Student: What is the target, and where does the binder sit on it?

Tutor: It is Nlp, a DNA-binding transcriptional regulator from an unclassified Candidatus Accumulibacter, possibly just one domain of it. The binder, a nanobody, sits on a mostly helical patch where small and nonpolar side chains lie among lysine and arginines.

Student: Here is the target sequence: MEPADIQCALKKARTSQAEIARKLGVSPTTVTYVVTGKSTSRRIATAIAAATGLTLDVLWPGRYSTPKETA

And here is the starting nanobody: QVQLQESGGGLVQPGGSLTLSCAASGYTSLVLYDGWFRQAPGKENEGVAAINLIVDRTTYADSVKGRFTISRDNAKDTVYLRMNSLKPEDTAIYYCASVVLDDDDGRARTYWGQGTQVTVSS

Predicted starting complex, target first:
């Protein structure tokens, strides 16, 4: 999803990047960087996924895939 | 160690009421969801009610809307399911579940209780 689409999904869920930041104890700037893809944080991404009801792969395709251990 | 324990199940006549409790312990990080699921013999597991703790919203299966109410006592980490107007089709093992954000790896992890039997019999 584009950053604007993610922000729209948060608004539809009646929350915001600032509210996510408060719940997690991080700065709003940190949450914005994760939303825009400027940084990665699975902790923040998972909270956004929970808030919106969308999966990590829908929100950020390919960015938070679980690494598989190759035997 | 996160542990969930259900209580309050039992035998009740149609039209009766029960309240289930789910006492949680051992949370070390943010809880994302609390919920109730049920499984009747020969049927698939069904979501009954949930609280999204990030946005403070409740959801219900269509089959229980208007009859069941989910609530949470945050001071006790205890989730309740108030069940009114019970029907024979509500007969099932009821499980509580909690989805917790793991601060170490950022993954959502689901913890389950062992279940409590609810039997609605005429």

How do they meet?

Tutor: Numbering each chain sequentially, without an antibody scheme, CDR1 and CDR2 gather around target A50 and A51, while CDR3 reaches target R42, R43 and T46. All structures and binding changes here are computed, not measured.

Student: Binder D103, in CDR3, lies against target R43 and forms a salt bridge with it. Is the predicted effect of D103->L on affinity positive, negative or null?

Tutor: Negative. Leucine still touches R43 but cannot pair with its charge, which probably explains the loss. D103 stays.

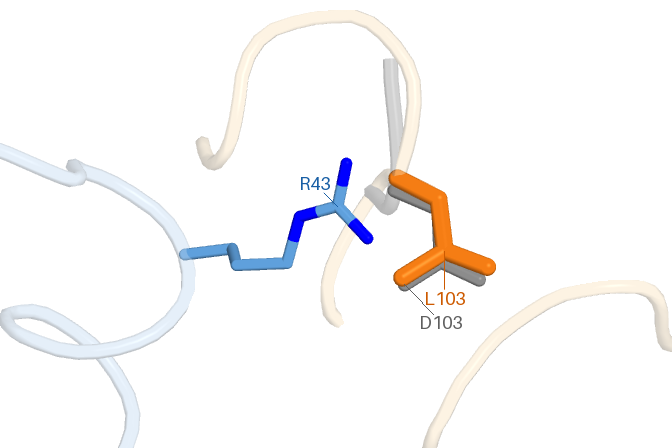
D103->L beside target R43, with the old side chain gray, the new one orange and target residues blue. These views use one predicted model apiece and draw its polar contacts as dashes; the description keeps to bonds found in a majority of the models.

Student: Binder L30 in CDR1 only grazes target K23 and L24, and binder R109 in CDR3 has no steady contact. Suppose L30->F and R109->Y are introduced together. What happens to predicted binding?

Tutor: It likely improves, and this variant becomes the best design so far. F30 rests against K23 and L24, while Y109 makes no lasting contact. Binder I54 gains target I20, K23 and A50, and binder D103 loses its packing against target R43. The larger ring plausibly fills space better, but neither mutation is tested alone.

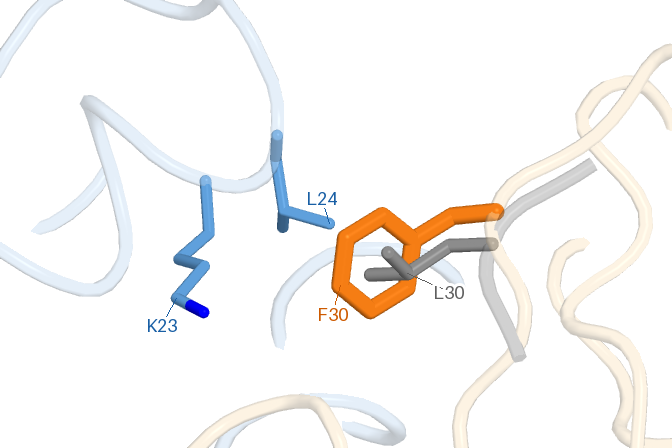
L30->F with target K23 and L24.

Student: Binder L32 in CDR1 leans on target A50. What is your verdict on L32->G: a help, a hindrance or neither?

Tutor: A large predicted hindrance. The binder no longer finds a reliable placement. Glycine removes the nonpolar side chain covering A50 and may also loosen the loop.

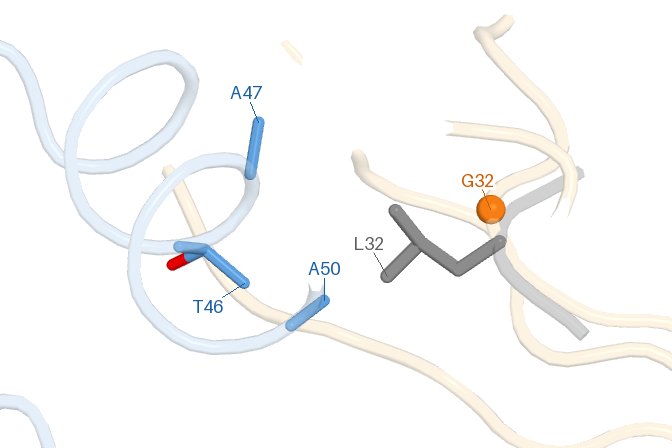
L32->G with target T46, A47 and A50.

Student: Binder L53 in CDR2 hydrogen-bonds to target K23 through its own backbone. Is the modelled effect of L53->N positive, negative or null?

Tutor: Positive, so N53 is carried forward. The backbone bond is unchanged, and the contacts don't explain the gain. Perhaps a neutral polar residue suits the loop's shape or exposure better.

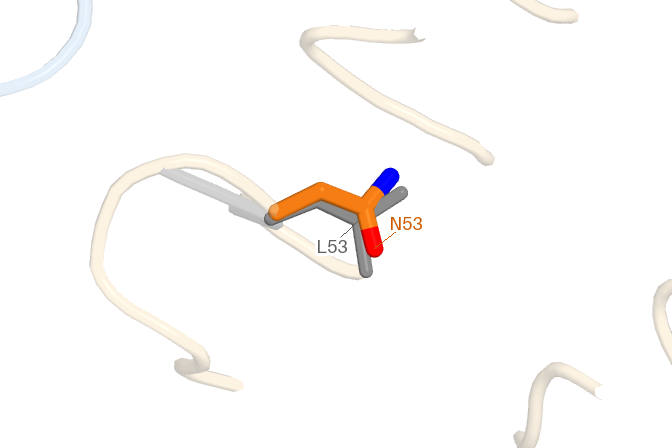
L53->N, with no target residue near enough to be drawn.

Student: Next door, binder I54 touches target I20, K23, A50 and A51. Suppose we make I54->M. What happens?

Tutor: Predicted binding improves, and M54 joins the best design so far. It keeps I20, K23 and A51 and trades A50 for target A47. Methionine is longer and unbranched, so it may thread further into this largely nonpolar hollow.

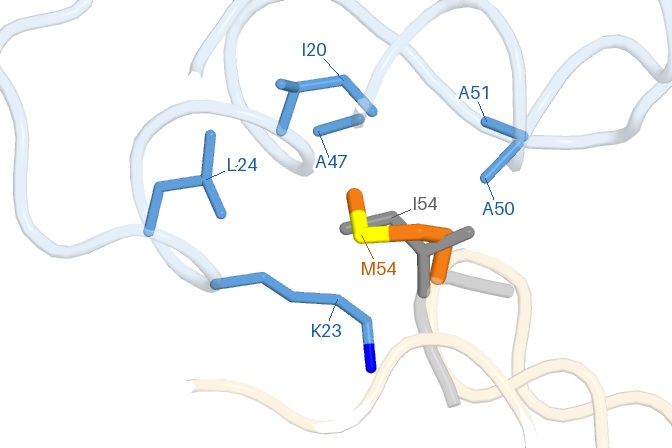
I54->M among target I20, K23, L24, A47, A50 and A51.

Student: Binder N53 has that backbone bond to target K23, and binder M54 occupies the hollow. What is your verdict on N53->L together with M54->S?

Tutor: A large hindrance in the predictions, leaving no dependable binding arrangement. Earlier designs accommodate L53, so I suspect serine is too small and polar for the hollow, though this variant doesn't separate the two mutations.

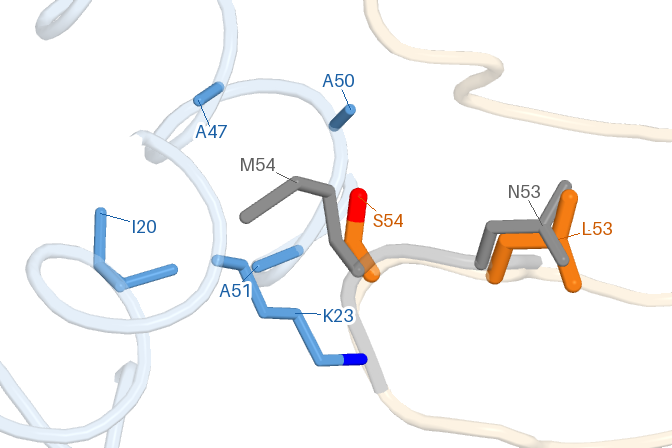
M54->S and N53->L with target I20, K23, A47, A50 and A51.

Student: In the best design so far, binder D56 in CDR2 forms a salt bridge with target K23. Is the computed effect of D56->Y positive, negative or null?

Tutor: Negative. Tyrosine makes no steady contact with the target, so the charge pair seems to be given up for nothing in return.

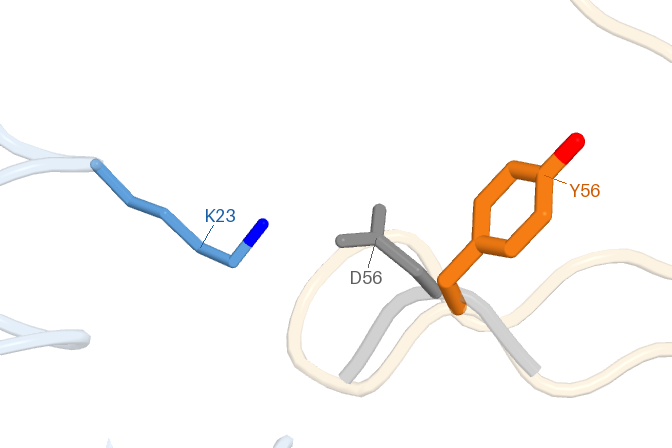
D56->Y near target K23.

Student: Binder R57 in CDR2 sits close to target R14, another positive charge. Suppose it becomes threonine, R57->T. What happens to predicted binding?

Tutor: Probably little change at all, and R57 stays. Threonine removes the like-charge pairing but has no stable contact of its own. The repulsion may be mild, since exposed arginines can turn toward water.

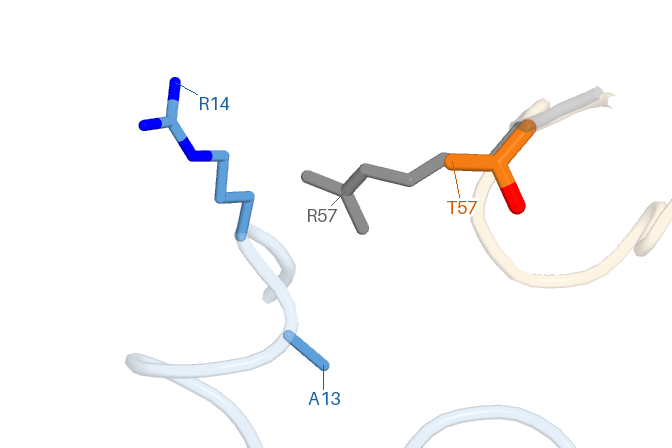
R57->T near target A13 and R14.

Student: Back to binder N53 and its backbone bond to target K23. Is N53->D a help, a hindrance or neither?

Tutor: A predicted hindrance. The bond persists, and no salt bridge appears despite the nearby lysine. Leucine, asparagine and aspartate all make the same contact, so the contacts cannot account for their differences.

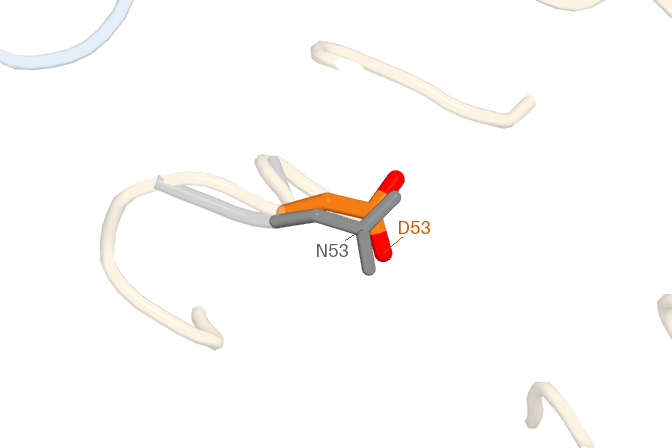
N53->D, with no target residue within drawing range.

Student: Binder L101 in CDR3 nestles against target R43 and T46. Is the predicted effect of L101->E positive, negative or null?

Tutor: Strongly negative. Glutamate still touches R43 and even forms a salt bridge with it, but loses T46. This spot seems to need a nonpolar fit, and a charge pair may not repay the cost of stripping water from a carboxylate.

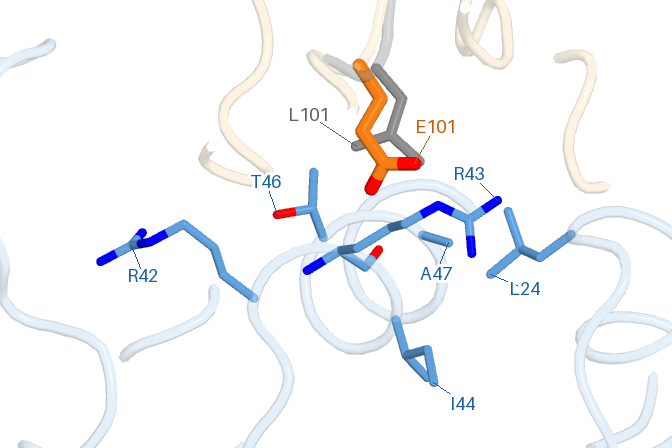
L101->E with target R43, T46 and their neighbours.

Student: Binder G106 in CDR3 makes a backbone hydrogen bond to target T46. Suppose G106->R is introduced. What happens?

Tutor: Predicted binding weakens sharply. The bond disappears, and arginine merely brushes target R42. Binder Y33 also loses its hydrogen bond to the backbone of target A50, and binder R107 loses contact with R42. A side chain here may push the loop out of position.

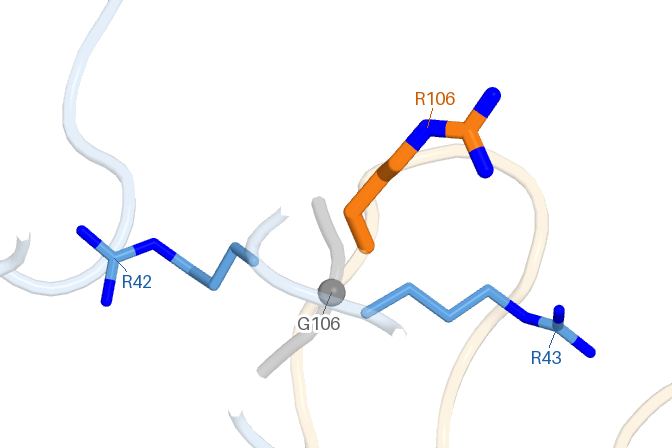
G106->R near target R42 and R43.

Student: Binder R57 is near target R14, and binder L101 touches target R43 and T46. What is your verdict on R57->N with L101->F?

Tutor: A large predicted hindrance. N57 has no steady contact. F101 keeps both neighbours and adds target A47, but the hydrogen bonds from binder Y33 to target A50 and binder G106 to target T46 vanish. Since R57->T changes little, I suspect the ring wedges the surfaces apart, although L101->F is not tested alone.

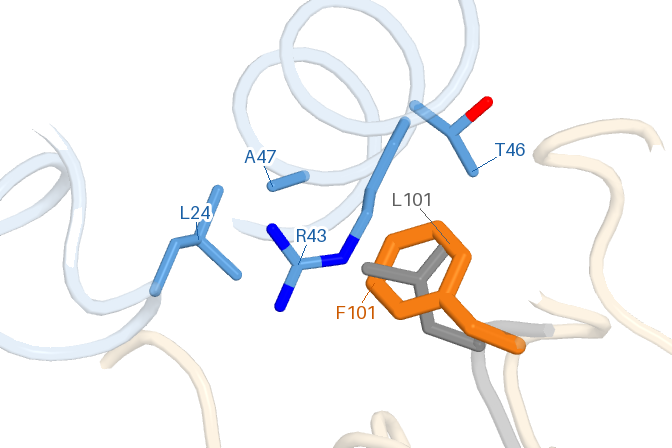
L101->F with target L24, R43, T46 and A47.

Student: Return to binder L32, resting on target A50. Is the modelled effect of L32->W positive, negative or null?

Tutor: Strongly negative, with no convincing placement of the binder. Tryptophan is probably too bulky. Taken with the glycine variant, this suggests a space suited to a medium-sized nonpolar side chain.

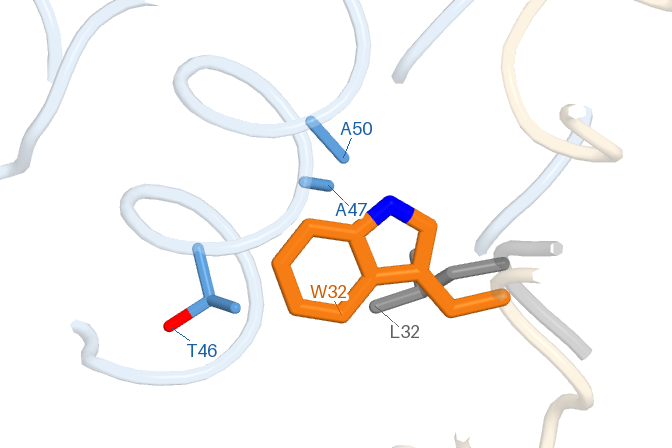
L32->W with target T46, A47 and A50.

Student: Binder V55 in CDR2 contacts target T15 and A51. Suppose we make V55->M. What happens to predicted binding?

Tutor: It probably weakens. Methionine keeps A51 but swaps T15 for target T52, while binder M54 picks up target A50. Compact valine may fit better between T15 and A51, so the residue that suits position 54 need not suit its neighbour.

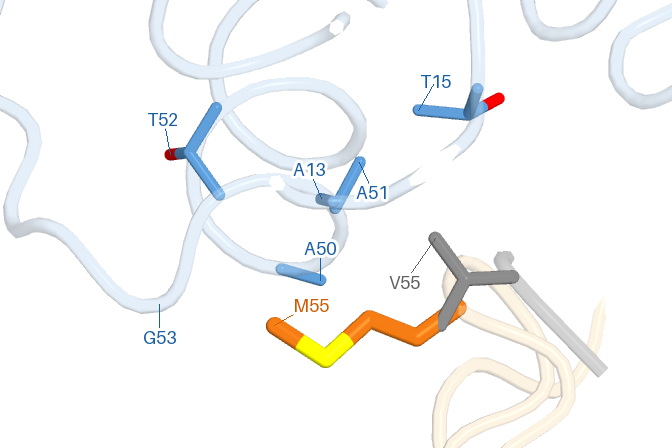
V55->M with target T15, A51, T52 and nearby residues.

Student: Consider binder G106 again, with its backbone bond to target T46. Is G106->D a help, a hindrance or neither?

Tutor: A large hindrance, by prediction. Aspartate touches target R42 and R43 without forming a salt bridge, and the T46 bond is gone. Both charges lose that bond, which suggests the loop needs glycine's small size or backbone freedom.

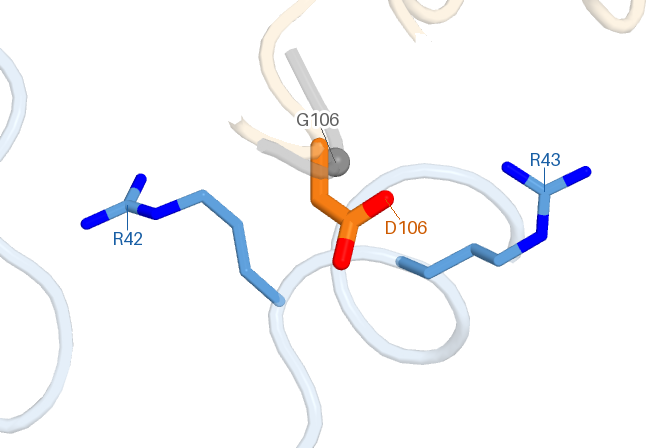
G106->D beside target R42 and R43.

Student: Binder F30 lies against target K23 and L24. Is the computed effect of F30->Y positive, negative or null?

Tutor: Essentially null, so F30 stays. Tyrosine touches the same two residues. The ring presumably does the work, with the hydroxyl adding little.

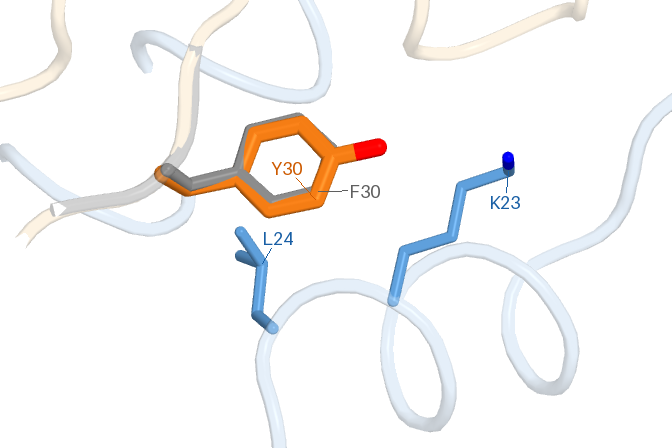
F30->Y with target K23 and L24.

Student: Binder N53 bonds to target K23 through its backbone, and binder R107 in CDR3 lies against target R42 despite their like charges. Suppose N53->E and R107->W are introduced together. What happens?

Tutor: Predicted binding weakens greatly. E53 keeps the backbone bond, and W107 touches target R42, T66, P67 and K68, so a wider footprint is no guarantee of improvement. The aspartate variant casts suspicion on an acid at 53, but either mutation could be responsible, and the contacts don't settle it.

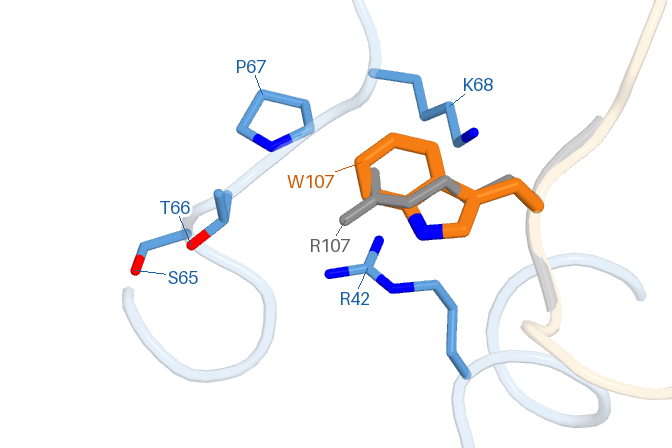
R107->W with target R42, S65, T66, P67 and K68.

Student: Which design comes out best overall?

Tutor: The one carrying L30->F, R109->Y, L53->N and I54->M. It is predicted to bind far better than the starting nanobody, and its modelled interface is confident.

Its sequence is: QVQLQESGGGLVQPGGSLTLSCAASGYTSFVLYDGWFRQAPGKENEGVAAINNMVDRTTYADSVKGRFTISRDNAKDTVYLRMNSLKPEDTAIYYCASVVLDDDDGRAYTYWGQGTQVTVSS

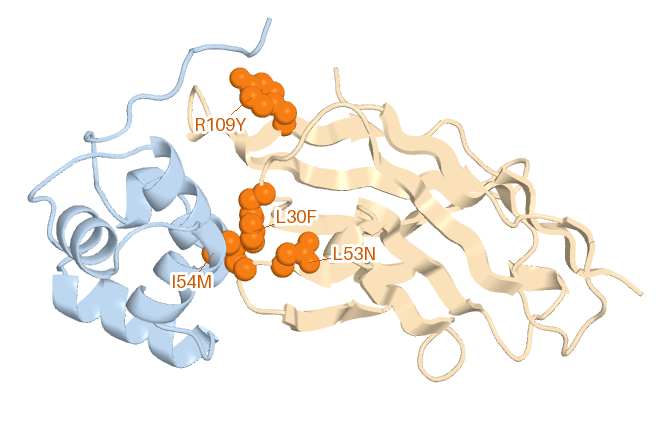
The final complex, with the target pale blue, the binder pale orange and side chains that differ from the start as orange spheres.

Student: What does this target want from a binder?

Tutor: The predictions favor closely fitted nonpolar side chains at the centre. That means methionine at binder 54 among target I20, K23, A47 and A51, leucine at 32 on target A50, compact valine at 55 by target T15 and A51, and leucine at 101 against target R43 and T46. At binder 30, either phenylalanine or tyrosine serves against target K23 and L24.

Around these, they favor aspartates at binder 56 and 103 to pair with target K23 and R43, neutral asparagine at 53, and glycine at 106 for its backbone bond to target T46. Binder Y33 and N52 hydrogen-bond to the backbone of target A50 in the best design, though neither is ever mutated. Binder 57 appears more forgiving.

They argue against drastic size changes at 32, extra length at 55, acids at 53 or 101, and either charge at 106. Variants with serine at 54, phenylalanine at 101 or tryptophan at 107 also fare poorly, though each includes another mutation. On this positively charged surface, the predictions favor keeping the existing salt bridges without sacrificing nonpolar fit or backbone hydrogen bonds to add more.